# A nanobody against a Dabb family protein

The target is a Dabb family protein from an unclassified Aureispira, possibly a single domain of it: MGCKLEKMLRHIVLFKIFDPEHNIPKAMAFFYTLPEIEEVQHFSLQQDQDSILLYTEFESKAALKIYLEHDIHTEVKRNTERLIEEKKIFDF

The starting binder is a 125-residue nanobody: QVQLVESGGGSVQAGGSLRLSCAASGSISNIVFMGWFRQAPGKEREGVAALNRYSGRTYYADSVKGRFTVSLDNAKNTVYLQMNSLKPEDTALYYCAAGSGGGRRALLPSRRDYWGQGTQVTVSA

This is the structural model for those sequences.
Amino acid sequence: MGCKLEKMLRHIVLFKIFDPEHNIPKAMAFFYTLPEIEEVQHFSLQQDQDSILLYTEFESKAALKIYLEHDIHTEVKRNTERLIEEKKIFDF
Amino acid sequence: QVQLVESGGGSVQAGGSLRLSCAASGSISNIVFMGWFRQAPGKEREGVAALNRYSGRTYYADSVKGRFTVSLDNAKNTVYLQMNSLKPEDTALYYCAAGSGGGRRALLPSRRDYWGQGTQVTVSA
């Protein structure tokens, strides 16, 4: 009998930010509230000149769905969406 | 890559106060939650208090609410635990710990990535 290995789901988003000098700090401040969502197992932010990399981990796809639908996530999206020029999502 | 250095432990009589400090250094930008854990002899390590370094949100174990206060000095990257109205039951080795996720799970030992060495708090009757 094979044992199922517990494997974290990685949810990674690369954001390209309009007017990055002024808007990266604003977006980062909102993004730092995301790990208050209990389903977030790991969280990090990295930035370069015009982009933010948001790294998160979840126990399952169900946990990720709870995160995406959470009121905190919705509030962050509402306050940052006009700052974001482009985003790419990597789940694995 | 993150170091946590505790200080401030000691011995006091019941009803007394102590203030613990935990200075964080190294690659700390992604340390979202910092907090305090304790372990008494023969017991499991338990979360005491934690805060989100960016939002200021705090979390407390029920056993310490109203008596302990966790706070942050952002300029020094130092988290404090003010312990008032101490009881003999508060006697333990107190650890500073840090991690990046989980909200109230910041009080769970399994979700912490970095640990200090611990500082002893002894409360005599």

The site spans a helical patch on the target (Y32, T33, P35, E36), a loop around E38 and a strand from Q41 to Q46. The nanobody's CDR2 meets the helix, CDR1 bridges helix and strand, and CDR3 reaches the loop, the strand and target E59. Numbering is sequential along each chain and follows no antibody scheme.

All structures and binding effects here are computed, and confirming them would take experiments. Each mutant is built on, and compared with, the best design so far, the incumbent.

## The flanks of the site

The first mutant combines Y54→W and R111→L. Binder Y54 rests on target Y32, while R111 hydrogen-bonds to target Q41 and forms a salt bridge with E59. Predicted binding holds steady, and the starting design stays. Tryptophan keeps the aromatic contact, leucine only grazes Q41, and binder R57 settles against target E36. The salt bridge appears dispensable in this combination.

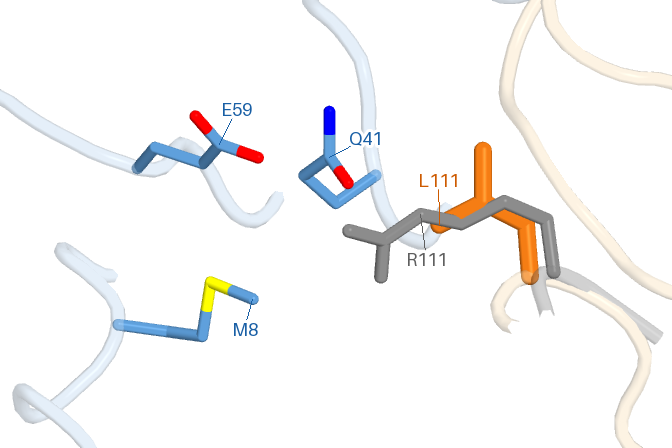
R111→L beside target Q41 and E59, with the old side chain gray, the new one orange and target residues blue. Throughout, dashed lines are the polar contacts of just the one model drawn; the description keeps to bonds found in a majority of the models.

Y54→S with R111→E alters the same contacts, to target Y32 and to Q41 and E59. This is a large predicted step backward, with no reliable docking. Serine gives up the ring and glutamate brings a negative charge toward target E59; either could be responsible.

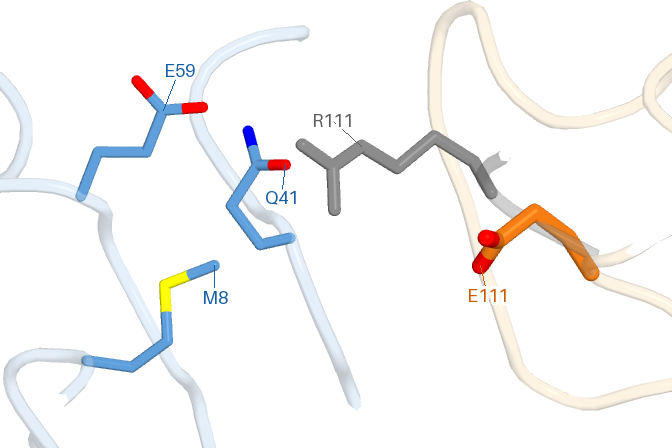
R111→E near target Q41 and E59.

Next come N30→F and S100→D. Binder N30 touches target S44 and bonds to the L45 backbone, while S100 lies against target F43 and bonds to its backbone. Predicted affinity is at parity, so neither is kept. Phenylalanine now meets target Q46, aspartate bonds to H42, and binder R111 gains backbone bonds to target V40 and Q41. New contacts seem to offset the old.

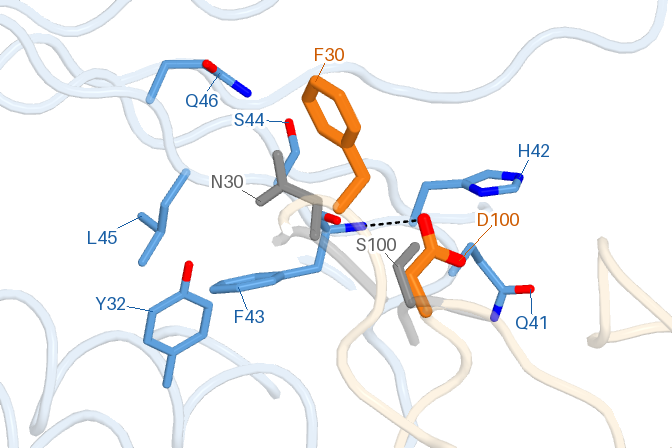
S100→D and N30→F along target Q41 to Q46.

N30→S again changes the contact with target S44 and L45, here with R105→K, whose arginine touches target E38, bonds to Q41 and pairs with E59. All told, the mutant is expected to bind no differently. Serine makes no lasting contact and lysine just brushes E38, which suggests that neither original side chain is essential.

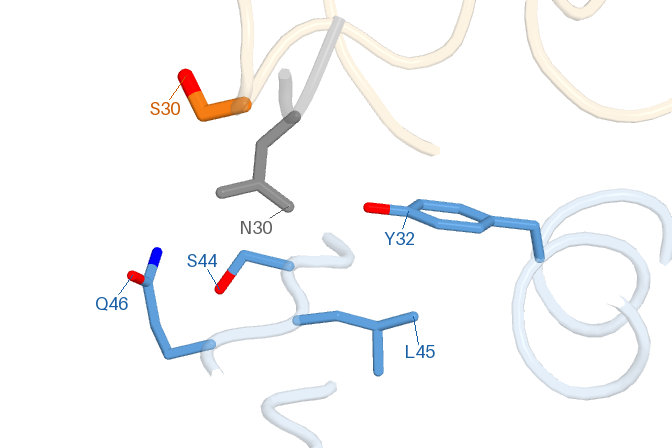
N30→S near target S44, L45 and Q46.

## The helix and its neighbouring loop

N52→Y and Y54→N replace the binder's hydrogen bond to target E36 and its ring against target Y32. The calculation suggests poorer binding, and no dependable pose emerges. Tyrosine may be too bulky at 52, or the ring at 54 may be missed.

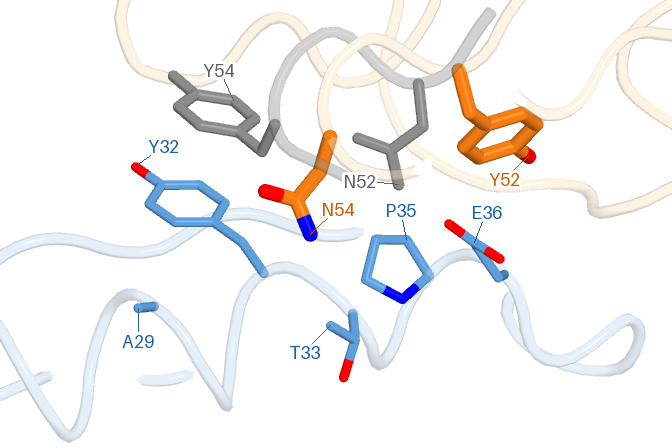
N52→Y and Y54→N facing target Y32, T33, P35 and E36.

R57→S and D113→N change binder residues that only skim target E36 and H42, respectively. Modelled binding stays level, and the starting design remains the incumbent. Serine bonds to E36, while asparagine makes no stable contact. Binder R112 engages target H42 and E57, but R111 loses its bond to target Q41, apparently an even trade.

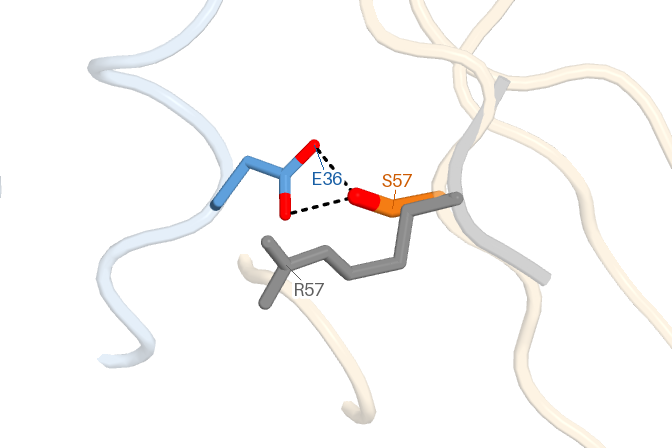
R57→S beside target E36.

S55→I comes with R105→H. The serine hydrogen-bonds to target E36, and the arginine contacts target E38, Q41 and E59. The pair is a predicted improvement and becomes the incumbent. Isoleucine lies against target T33 and E36, histidine bonds to E38, and binder Y59 gains a bond to E36, although binder G102 loses its backbone bond to target P35. Added nonpolar cover on the helix and a shorter partner for E38 are both plausible reasons, and the credit cannot be divided.

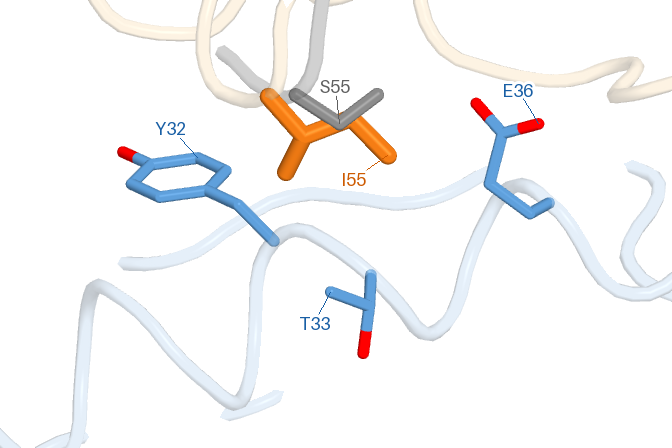
S55→I against target Y32, T33 and E36.

## Across the centre of the site

S100→L removes a binder hydroxyl from the strand, where the serine now bonds to target H42 as well as the F43 backbone. Predicted affinity suffers a large loss. Leucine touches only H42. A bulky hydrocarbon cannot supply those hydrogen bonds, so this position probably needs a small polar group.

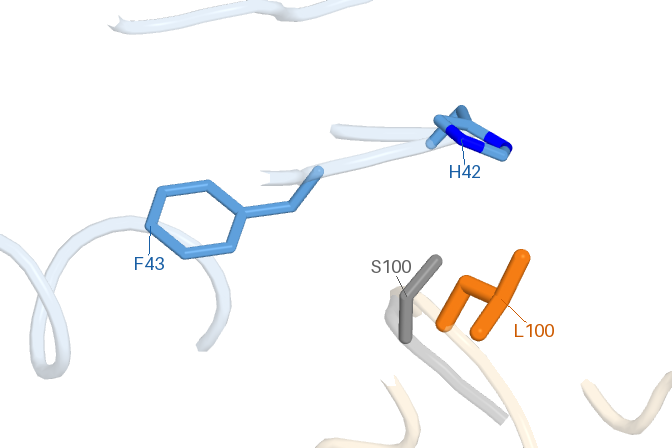
S100→L beside target H42 and F43.

F33→Y and I55→T add hydroxyls to the binder where phenylalanine covers target P35 and E36 and isoleucine covers T33 and E36. This mutant is expected to bind more weakly. Tyrosine bonds to E36, but threonine reaches only T33, and binder V32 loses target P35. The new hydrogen bond seems not to repay the lost packing.

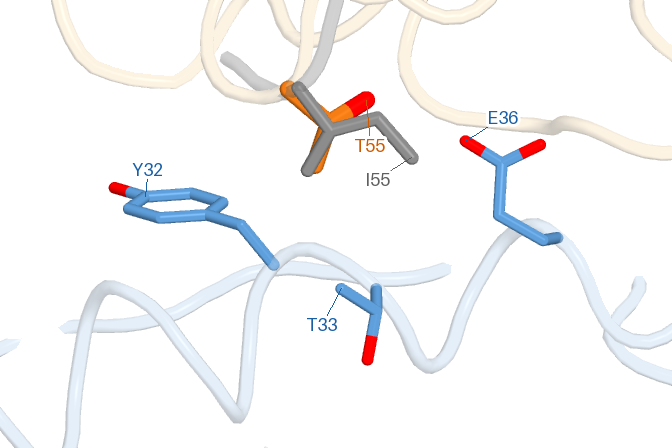
I55→T near target Y32, T33 and E36.

In V32→D with G102→D, the binder's valine sits among target Y32, P35 and F43, and its glycine lightly touches P35, E38 and V40. The calculation points to much poorer binding, without a trustworthy pose. One carboxylate would enter a nonpolar patch and the other would approach the acidic target E36 and E38, so both look unfavourable.

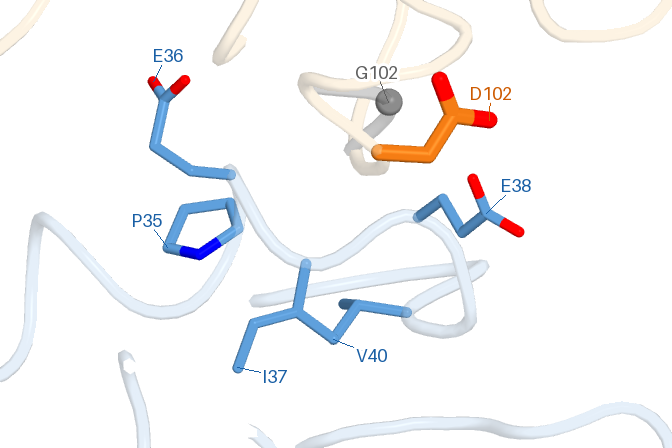
G102→D beside target P35 to E38 and V40.

R112→A trims a CDR3 arginine that has no persistent contact with the target. Predicted binding improves, and this mutant becomes the incumbent. Alanine makes no contact either, but binder G102 regains its backbone bond to target P35 and binder Y59 packs against E36, while binder R57 loses a salt bridge to E36. The effect looks indirect, perhaps through how CDR3 settles, and the contacts do not establish the cause.

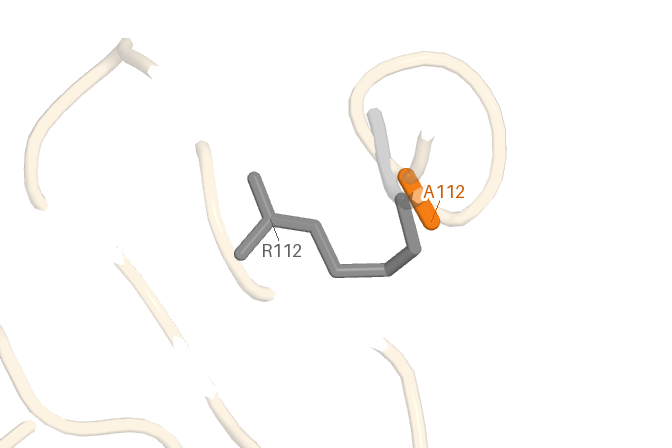
R112→A, with no target residue close enough to be drawn.

V32→L lengthens the binder side chain among target Y32, P35 and F43, while S100→D replaces the serine bonded to the F43 backbone. The result is a major computed setback, with no convincing pose. Aspartate at 100 was tolerated earlier, which casts suspicion on the leucine, though both the background and the partner substitution differed then.

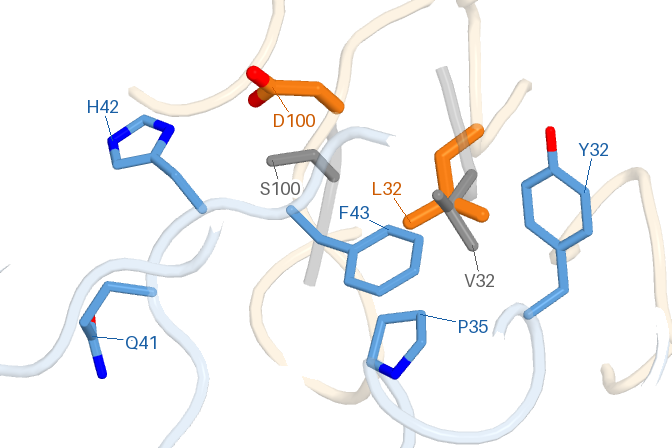
S100→D and V32→L near target Y32, P35, H42 and F43.

F33→L and I55→F exchange ring and aliphatic character at the binder's contacts with target P35 and E36, and with T33 and E36. Predicted affinity drops sharply, and the docking becomes uncertain. Both remain hydrophobic, so shape is the likely problem at one or both positions.

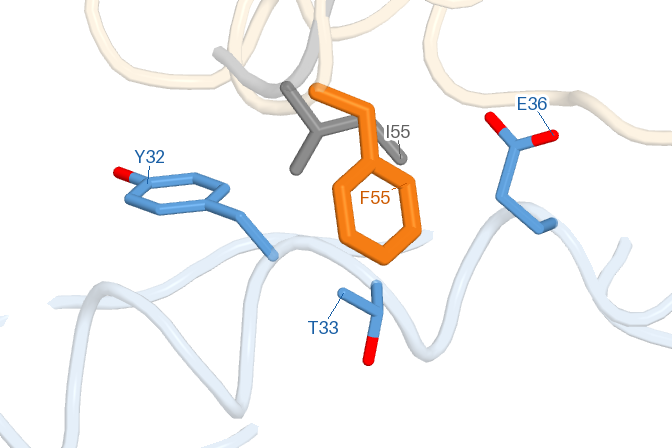
I55→F laid onto the earlier design's pose, with target Y32, T33 and E36.

G101→V adds a side chain where the binder only grazes target P35 and V40. The mutant is expected to bind less well. Valine touches target V40 through F43, but the backbone bonds from binder G102 to target V40 and from G103 to P35 disappear. Glycine probably lets CDR3 lie close enough to make them.

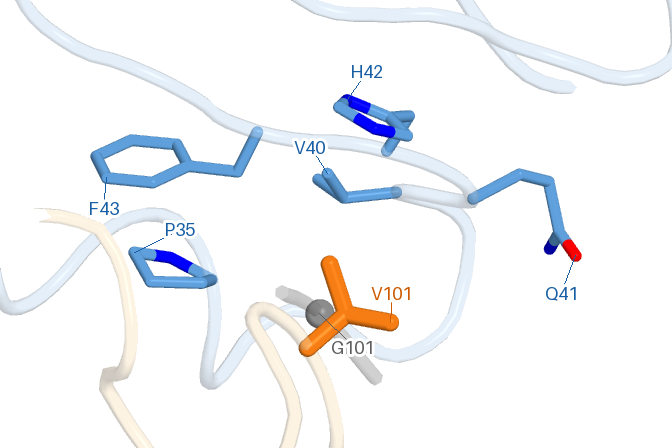
G101→V beside target P35 and V40 to F43.

## The contacts around target P35 and E36

V32→F and N52→F put rings in place of the binder's valine among target Y32, P35 and F43 and its asparagine, now bonded to E36 and the Y32 backbone. The calculation suggests far poorer binding. The ring at 32 keeps the same partners, but the one at 52 makes neither hydrogen bond. Binder F33 loses target P35 and E36, and G103 loses its bond to P35, as though the extra bulk pushes the surfaces apart.

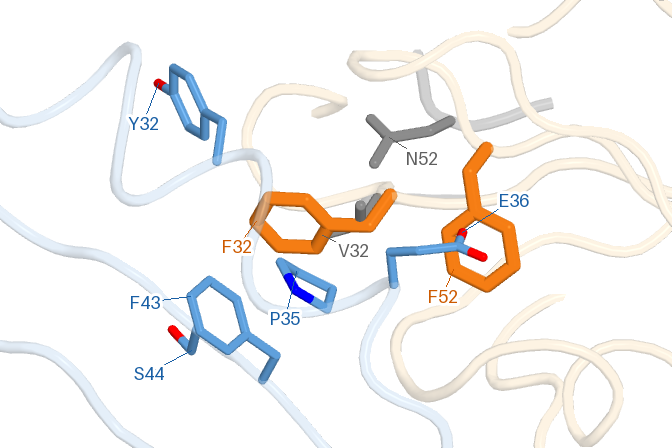
V32→F and N52→F near target Y32, P35, E36 and F43.

V32→I and N52→V make more modest changes of size at those same contacts, the nonpolar patch and the bonds to target Y32 and E36. Predicted binding deteriorates badly, with no credible pose. Valine cannot replace the amide's hydrogen bonds, although the enlarged side chain at 32 may also contribute.

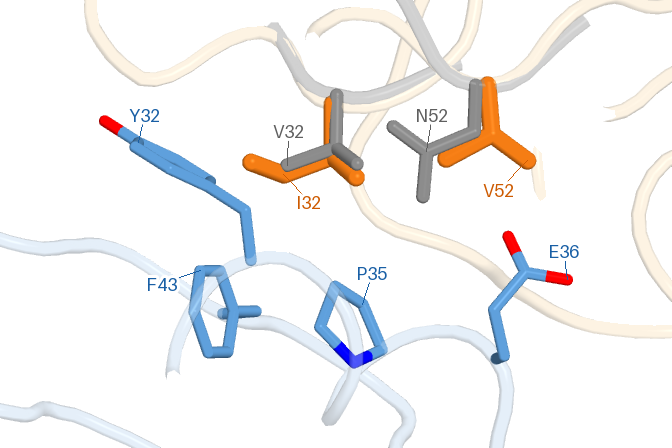
V32→I and N52→V laid onto the earlier design's pose, with target Y32, P35, E36 and F43.

F33→T removes the binder ring covering target P35 and E36. It is a large step backward in predicted binding. Threonine makes no lasting contact, and binder N30 also loses target S44. Made alone, this substitution argues directly that the helix needs the cover the ring provides.

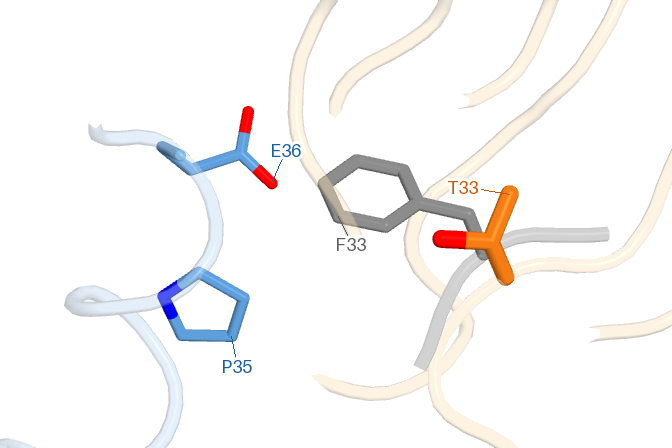
F33→T near target P35 and E36.

## What the target wants

The best design carries S55→I, R105→H and R112→A. It is predicted to bind far better than the start, with moderate confidence in the modelled interface.

Its sequence is: QVQLVESGGGSVQAGGSLRLSCAASGSISNIVFMGWFRQAPGKEREGVAALNRYIGRTYYADSVKGRFTVSLDNAKNTVYLQMNSLKPEDTALYYCAAGSGGGRHALLPSRADYWGQGTQVTVSA

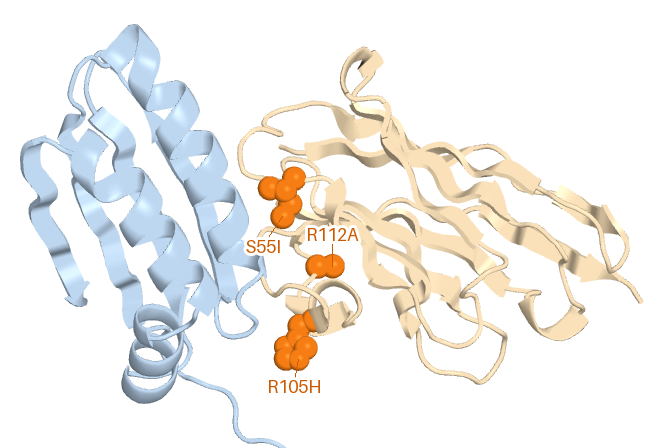
The final complex, with the target pale blue, the binder pale orange and side chains that differ from the start as orange spheres.

The predictions favor closely fitted nonpolar cover on the target's helix: binder V32 among target Y32, P35 and F43, binder F33 over P35 and E36, I55 against T33, and an aromatic at 54 against Y32. They favor polar partners alongside, with binder N52 and Y59 bonding to target E36, and a small polar residue at 100 for the strand. Of these, only positions 33 and 100 were tested alone.

In CDR3, they favor glycines at 101 to 103, whose flexibility probably permits the backbone bonds to target P35 and V40, along with histidine at 105 beside target E38 and alanine at 112. Binder positions 30, 57 and 113 look forgiving, and the salt bridges to target E59 seem optional. The changes to avoid are bulk at 100 or 101, loss of the ring at 33 and, on the evidence of paired substitutions, enlarging 32, replacing the amide at 52, or placing acids at 32, 102 or 111.